Fitting an antibody to a DVU0772 family protein

The site on this DVU0772 family protein from Desulfocurvus is crowded with charge. Acidic loops lie beside a helix that mixes glutamates, basic residues and exposed glycines, and an antibody must repay the cost of stripping water from them. The structures and binding outcomes here all come from a predictive model, not from measurement.

Target: MSQLNQFRNLHIDWDMEPADAVALYLEWGNSGYGGSYENRVKSRNDVSNYFVVYNWEDGPTVCLVRRTMEGAEDLACLRPPADIRRRFEQEVGGNKGVYPINGEIRGWLEKELYN

Starting antibody Fv: VH: EVQLQQSGPELVKPGASVKMSCKASGYTFTDYSMHWVKQKPGQGLEWIGYISPESGITKYNEKFKGKATLTSDKSSSTAYMELSSLTSEDSAVYYCARRSPFSYWGQGTLVTVSA VL: DIVMTQSPATLSVTPGDRVSLSCRASQSVGAYLHWYRQKSHESPRLLIKYVSRSVSGIPSRFSGSGSGSDFTLSINSVEPEDVGVYYCQNTFQLPLTFGSGTKLEIK

A model of the two together, with the target as the first chain:
């Protein structure tokens, strides 16, 4: 069974702006991503569940993150299919880091979660 | 510049079907869901549903299941909505809007159902 | 479904007035509450997202506040161009739902 099936009824913020998704996750890492730190923190005080892409040495991994006032936790992590990973790597130029999902990854996740 | 260009007004008879379009430009069409919203003359806004163009996943307001069918064509960056079994209650302006919260709206398609 | 209740239904004001529009959700929507303005014969326009976050291109006289189930849109000095219908919107869960609207008029 898909790792994501248990989360099919979870409220997931699919439409979180890319900048907010990255900033909220990297907040504890002091990312300095866009805008002032205070604005980012204040605007995202509530609990949220959203996907991010970790692009490290082993290539992209997509994780469902639960963020609260106390921090963030990975609820599940999945390895995208090889072709999706390769195209993502090309899009980001091989740069390591934490990224928002793109449309291809979103489409794959929606099928994993809702089909 | 993000633009959503909707098809022109439709005058149709009860019992017929109508299919309208929403052509997107200025962004990667498959990165974002396309939502549809109904507004009867002089009334408020009612969410119909969305399609995620990459996956083809659709979500409908229960009120519109069986009435509205959402599709998209990735190659033309166009989302479609078909309304079936038209009645006077379907006479409205129909908007497309890119991802929630709706920062970008089409100009609306007026549907008039007249005997 | 989450029901969004707006008040007042109509608000008549003089330019320069400070006004507040109320939106109440039938259950908590967290921060997933947005505000739109629709001018006559136009598409709605996003004014405020996630309760209080500014939107590019929107005048600073618009601000939002509230939490949970009670929310307010404030206009600190109404201008004639602000005439229209204002809607709040739930995006906490499907179906996405709008309030019934507050019509803003100039006296």
């Amino acid at each position: 069974m898909s790792q994501l099936n248990q989360f099919r009824n979870l409220h997931i913020d699919w439409d979180m702006e890319p900048a907010d998704a990255v900033a909220l996750y990297l907040e504890w890492g002091n990312s300095g991503y866009g805008g002032s730190y205070e604005n980012r923190v204040k605007s995202r005080n509530d609990v949220s569940n959203y996907f991010v892409v970790y692009n490290w040495e082993d290539g992209p991994t997509v994780c469902l993150v639960r963020r609260t006032m106390e921090g963030a936790e990975d609820l599940a992590c999945l390895r995208p299919p090889a072709d999706i990973r390769r195209r993502f790597e090309q899009e980001v130029g091989g740069n390591k880091g934490v990224y928002p999902i793109n449309g291809e990854i979103r489409g794959w996740l929606e099928k994993e979660l809702y089909n | 510049e993000v633009q959503l260009q909707q098809s022109g007004p439709e005058l149709v008879k009860p019992g017929a079907s109508v299919k309208m379009s929403c052509k997107a430009s200025g962004y990667t069409f498959t990165d974002y869901s396309m939502h549809w919203v109904k507004q009867k003359p002089g009334q408020g806004l009612e969410w119909i549903g969305y399609i995620s163009p990459e996956s083809g996943i659709t979500k409908y307001n229960e009120k519109f299941k069986g009435k509205a069918t959402l599709t998209s064509d990735k190659s033309s960056s166009t989302a479609y909505m078909e309304l079936s079994s038209l009645t006077s209650e379907d006479s409205a302006v129909y908007y497309c809007a890119r991802r929630s919260p709706f920062s970008y709206w089409g100009q609306g398609t007026l549907v008039t159902v007249s005997a | 479904d989450i029901v969004m209740t707006q008040s007042p239904a109509t608000l008549s004001v003089t330019p320069g007035d400070r006004v507040s529009l109320s939106c109440r959700a039938s259950q908590s929507v967290g921060a997933y509450l947005h505000w739109y303005r629709q001018k006559s014969h136009e598409s709605p326009r996003l004014l405020i997202k996630y309760v209080s976050r500014s939107v590019s291109g929107i005048p600073s006289r618009f601000s939002g506040s509230g939490s949970g189930s009670d929310f307010t849109l404030s206009i600190n000095s109404v201008e004639p161009e602000d005439v229209g219908v204002y809607y709040c919107q739930n995006t906490f869960q499907l179906p996405l739902t709008f309030g019934s609207g507050t019509k803003l008029e100039i006296k």

Numbering runs sequentially along each chain. Antibody residues are marked HC (heavy chain) or LC (light chain), and unmarked residues belong to the target. At the outset, HC CDR2 lies along the helix from Gly103 to Tyr114, HC CDR3 holds Asp15, and the light chain reaches His11, Asp13 and Asp20. Each step is made on the current lead, the best design so far.

With HC Asp31Gly/HC Ser55Ile/LC Ala31Lys, the antibody is less likely to bind, by the model. HC Asp31 hydrogen-bonds to the Gly103 backbone and HC Ser55 to Glu110, which neither replacement side chain can do, while LC Ala31 only grazes Asp46. The variant has no reliable placement, so its contacts cannot be read.

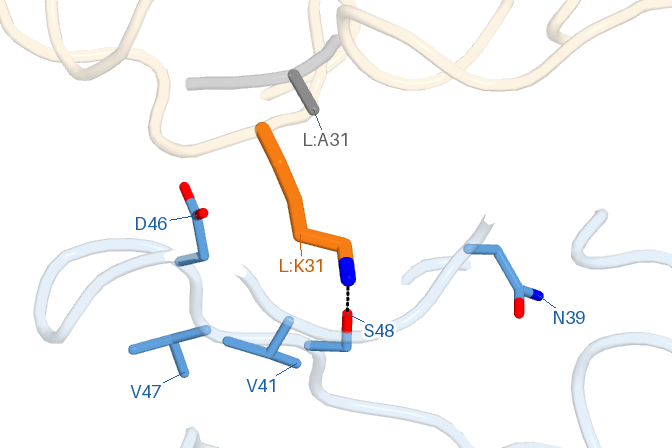
LC Ala31Lys near Val41, Asp46 and Val47, with the old side chain gray, the new one orange and target residues blue. Dashes in these pictures mark polar contacts in a single prediction; a bond that most other predictions lack is treated as absent in the text.

HC Ser33Asn/LC Gly30Arg lowers predicted affinity. HC Ser33 brushes Asp15 and Arg106, and LC Gly30 brushes Asp46. Arginine looks a natural partner for that aspartate, but the complex becomes uncertain, perhaps because one of these spots lacks room.

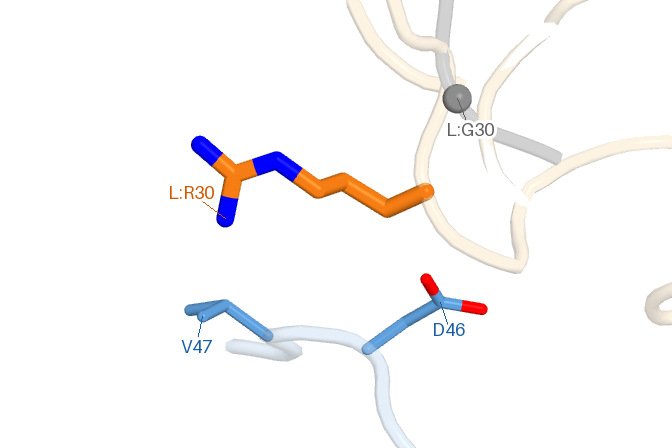
LC Gly30Arg with Asp46 and Val47.

On swapping LC Tyr32Lys, the modelled interface improves. The tyrosine packs against Asp13 and hydrogen-bonds to it, whereas lysine forms a salt bridge, plausibly a better match for a carboxylate. Across the interface, HC Ser55 gains packing on Glu110 and HC Ile57 on Tyr114. This becomes the current lead.

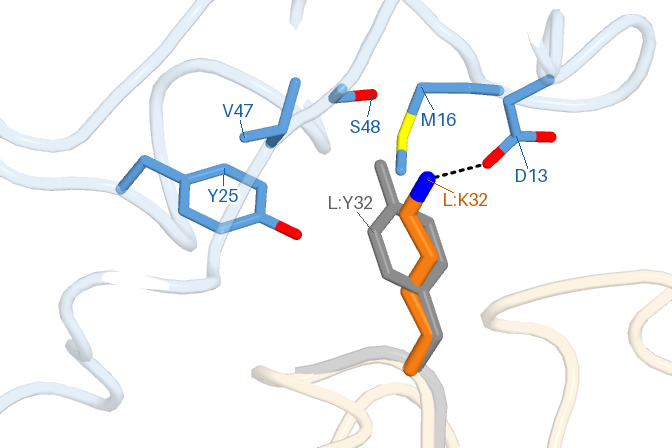
LC Tyr32Lys near Asp13, Val47 and Ser48, with the old antibody laid onto the new pose.

HC Arg99Gln leaves predicted affinity essentially unchanged. Glutamine gives up the salt bridge to Glu17 and the hydrogen bond to the Asp15 backbone, but still packs on Asp15 and bonds to Arg106. The trade seems even, suggesting that positive charge is dispensable here. The lead keeps arginine.

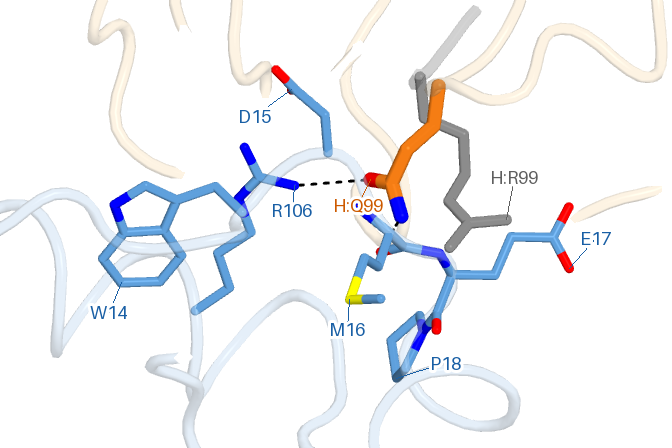
HC Arg99Gln among Asp15, Glu17 and Arg106.

After HC Ser52Asp/HC Pro53Ile, the modelled interface deteriorates sharply, with no dependable pose. HC Ser52 hydrogen-bonds to Glu110, so aspartate would bring like charges together. HC Pro53 has no lasting contact, though it may help shape the loop.

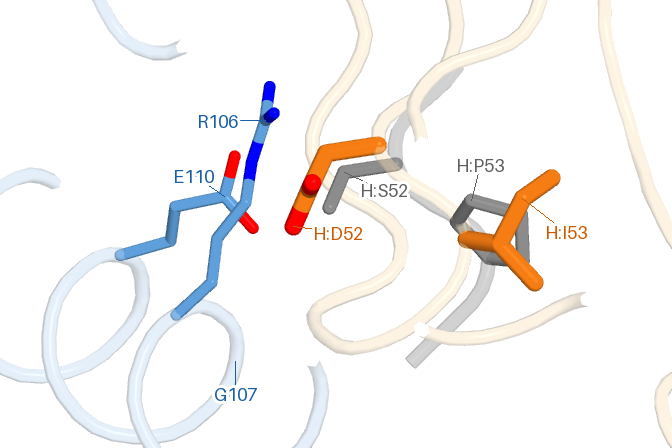
HC Ser52Asp/HC Pro53Ile, laid onto the earlier pose, beside Arg106, Gly107 and Glu110.

LC Gly30Asn/LC Ala31Lys makes binding much less likely, by the model. The glycine skims Ser43 and Asp46, and the alanine packs on Val41. The model cannot place the variant with confidence, which may mean this part of LC CDR1 sits too close for larger residues.

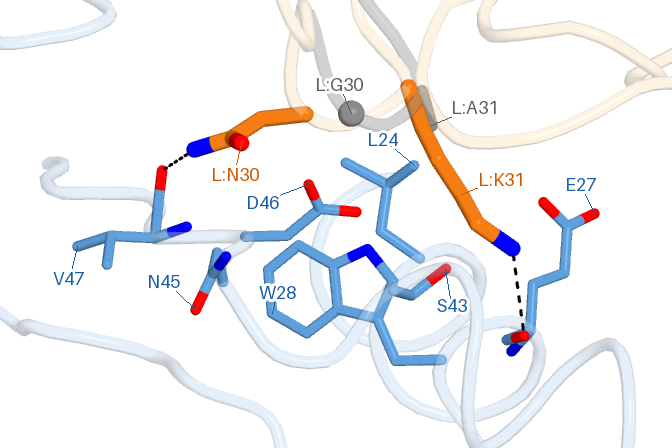
LC Gly30Asn/LC Ala31Lys near Ser43, Asn45 and Asp46.

For HC Ser52Asp/HC Ser55Arg/LC Phe92Arg, predicted affinity is far lower and no clear pose emerges. Both serines bond to Glu110, and HC Ser55 nestles against Gly107 and Lys111, where arginine might be crowded or repelled. LC Phe92 binds His11 through its backbone, so that swap is harder to judge.

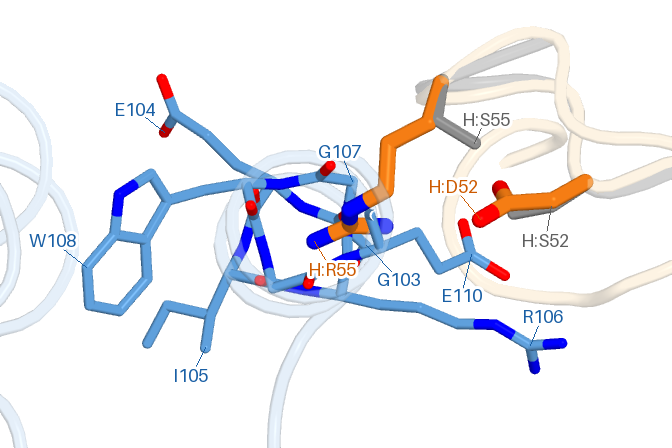
HC Ser52Asp/HC Ser55Arg, laid onto the earlier pose, along the helix around Gly107 and Glu110.

The modelled interface deteriorates with HC Ser52Thr/LC Val51Ala. Threonine keeps the Glu110 hydrogen bond and adds packing on Arg106 and Glu110, but HC Glu54, HC Ser55 and HC Ile57 each lose some helix packing. HC Asp31 and HC Glu54 also approach the like charges of Glu91 and Glu104. The extra methyl may wedge the loop away, though the LC swap, which makes no steady contact, could contribute.

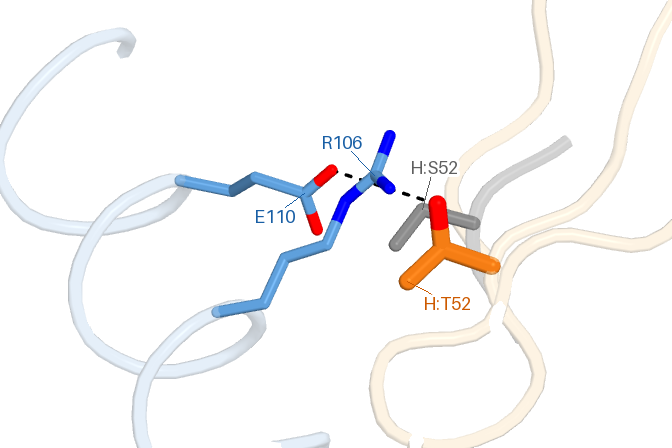
HC Ser52Thr with Arg106 and Glu110.

HC Ser103Asp/LC Phe92His raises predicted affinity. HC position 103 stays clear of the target, and the histidine only grazes His11 and Val47, losing the backbone bond. The gain seems to come from a shifted pose, in which HC Ser33 bonds to Asp15 and Arg106. LC Tyr50 moves from Asp20 to Arg44, and HC Arg99 lets go of Glu17. Neither swap can be credited alone, and both enter the current lead.

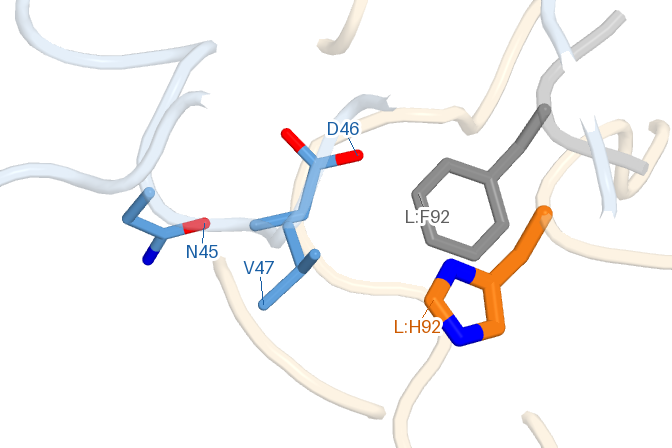
LC Phe92His near Asn45, Asp46 and Val47.

With HC Ser55Arg/LC Arg53Glu, the model finds binding far less likely and settles on no pose. LC Arg53 forms salt bridges with Glu17 and Asp20, so glutamate would turn attraction into repulsion. The HC swap again replaces a serine that fits snugly against the helix.

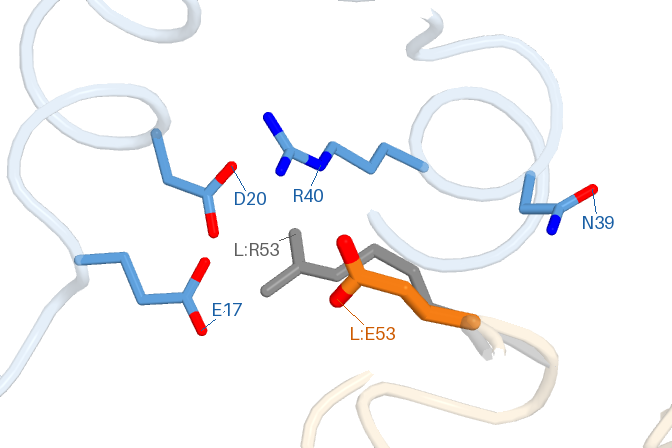
LC Arg53Glu, laid onto the earlier pose, near Glu17 and Asp20.

Predicted affinity drops steeply for HC Ser52Asn/HC Lys59Tyr/LC Val29His. HC Ser52 now bonds to both Arg106 and Glu110, HC Lys59 rests on Tyr114, and LC Val29 just reaches Asp46. All the replacements are bulkier, but without a trustworthy pose, crowding is only a guess.

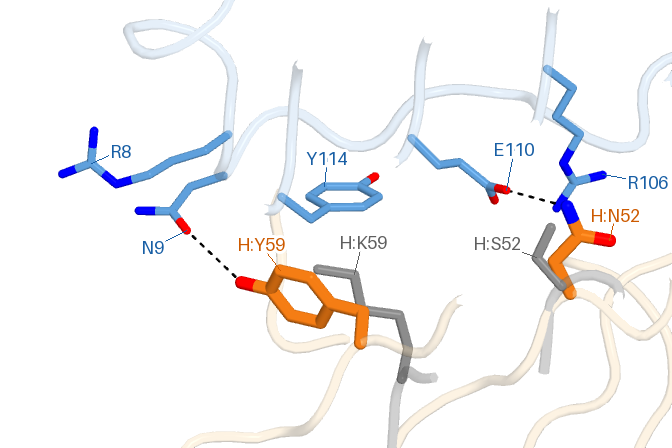
HC Ser52Asn/HC Lys59Tyr with Arg106, Glu110 and Tyr114.

HC Ser52Asp/HC Arg99Tyr/LC Arg53Trp makes the modelled interface deteriorate badly, leaving the placement unresolved. Aspartate would again face Glu110, while aromatic rings replace the arginines that hold Asp15 and the Glu17/Asp20 pair. Each swap plausibly weakens the match to an acidic surface.

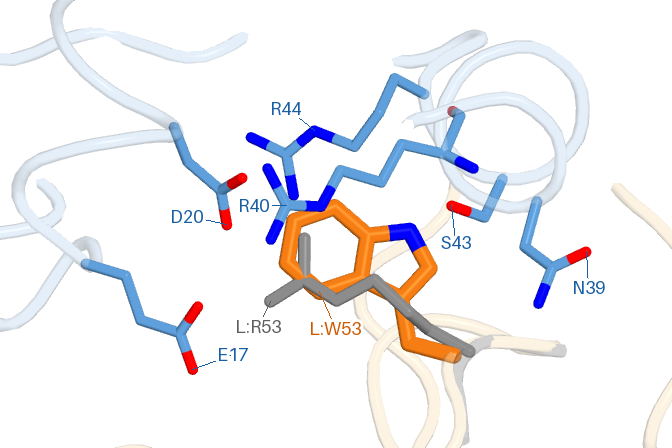
LC Arg53Trp, laid onto the earlier pose, near Glu17, Asp20 and Arg44.

After HC Arg99Ser/LC Tyr50Phe, predicted affinity is much lower. The serine hydrogen-bonds to Asp15 but no longer packs on it, and phenylalanine still rests on Arg44. Backbone bonds from HC Ser33 and HC Ser100 to Asp15 disappear, as does the HC Ser52 bond to Arg106, and LC Lys32 nears the like-charged Arg44. Since glutamine was tolerated at HC position 99, reach may be what matters, though the missing tyrosine hydroxyl could share the blame.

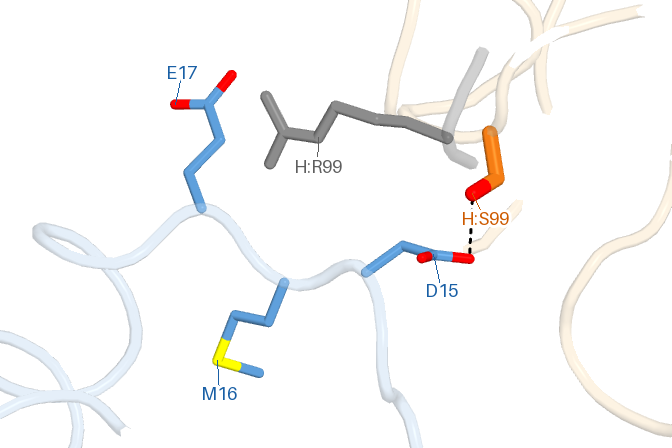
HC Arg99Ser with Asp15, Met16 and Glu17.

HC Ser52Trp/HC Ser55Lys is much less likely to bind, by the model, and yields no credible pose. Both hydroxyls that bond to Glu110 are gone. Lysine could in principle pair with it, but these large side chains probably cannot fit so near the helix.

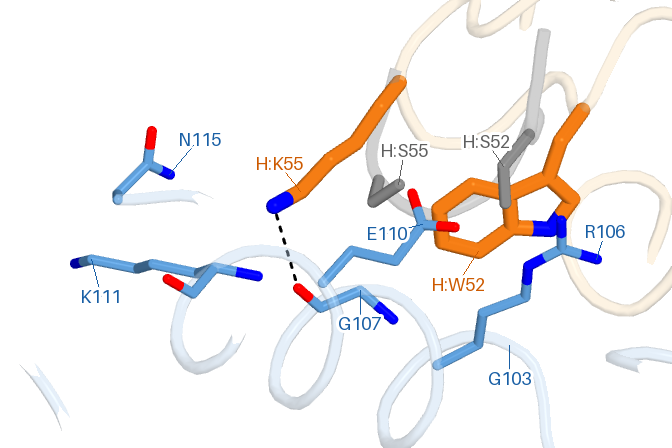
HC Ser52Trp/HC Ser55Lys near Arg106, Gly107, Glu110 and Lys111.

Predicted affinity is higher with HC Ser52Gly/LC Ser54Leu. Glycine surrenders the hydrogen bonds to Arg106 and Glu110 and only brushes them, while LC position 54 has no steady contact before or after. The contacts do not explain the gain. Still, every larger residue tried at HC position 52 came in a losing variant, so smallness may count for more than bonding. Both swaps join the current lead.

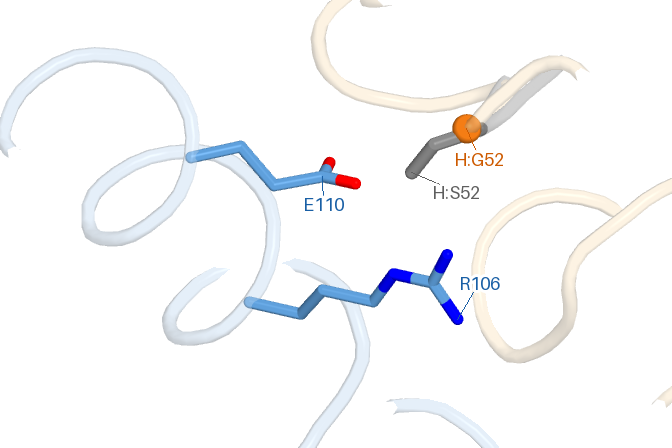
HC Ser52Gly beside Arg106 and Glu110.

With HC Tyr32Gly/LC Val51Ala/LC Leu96Tyr, the modelled interface improves. The glycine grazes Asp15 and Arg106 as the tyrosine did, and LC position 51 remains out of contact. LC Tyr96 packs on His11, which leucine did not reach, and LC Lys32 gains packing on Ser48. The ring against His11 is an appealing explanation, though it is not tested alone. All three swaps are kept.

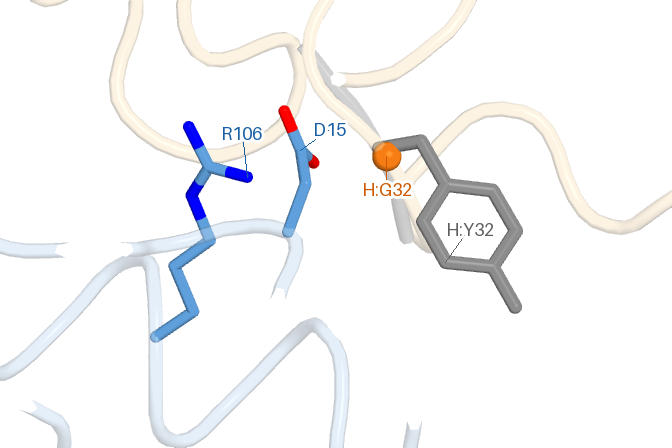
HC Tyr32Gly with Asp15 and Arg106.

This design is the best overall, with a confidently modelled interface and far higher predicted affinity than the start. It carries HC Tyr32Gly/Ser52Gly/Ser103Asp and LC Tyr32Lys/Val51Ala/Ser54Leu/Phe92His/Leu96Tyr.

Final antibody Fv: VH: EVQLQQSGPELVKPGASVKMSCKASGYTFTDGSMHWVKQKPGQGLEWIGYIGPESGITKYNEKFKGKATLTSDKSSSTAYMELSSLTSEDSAVYYCARRSPFDYWGQGTLVTVSA VL: DIVMTQSPATLSVTPGDRVSLSCRASQSVGAKLHWYRQKSHESPRLLIKYASRLVSGIPSRFSGSGSGSDFTLSINSVEPEDVGVYYCQNTHQLPYTFGSGTKLEIK

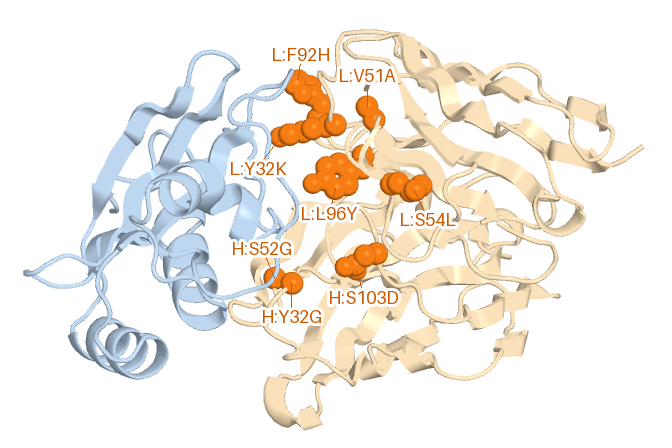
The final complex, with the target pale blue, the antibody pale orange and side chains that differ from the start as orange spheres.

Along the helix, the predictions favor a close approach: a tiny residue at HC position 52, HC Ser55 bonding to Glu110, and HC Glu54, HC Ile57 and HC Lys59 packing from Gly103 to Tyr114. Asp15 is best held by HC Ser33, the HC Ser100 backbone and a long polar residue at HC position 99.

On the light chain they favor basic residues facing acids, with LC Lys49 at Glu17 and LC Arg53 at Asp20. Lysine also suits LC position 32, although it ends up against Asp46, Ser48 and the Val47 backbone rather than Asp13. LC Ser67 bonds to Asn45, while His11 takes a backbone bond from LC Thr91 and packing from LC Leu94 and LC Tyr96.

The predictions disfavor bulk at HC positions 52 and 55 or LC positions 30 and 31, an acid facing Glu110 or Asp20, and a short side chain at HC position 99. These warnings all come from combined swaps, so each is an inference.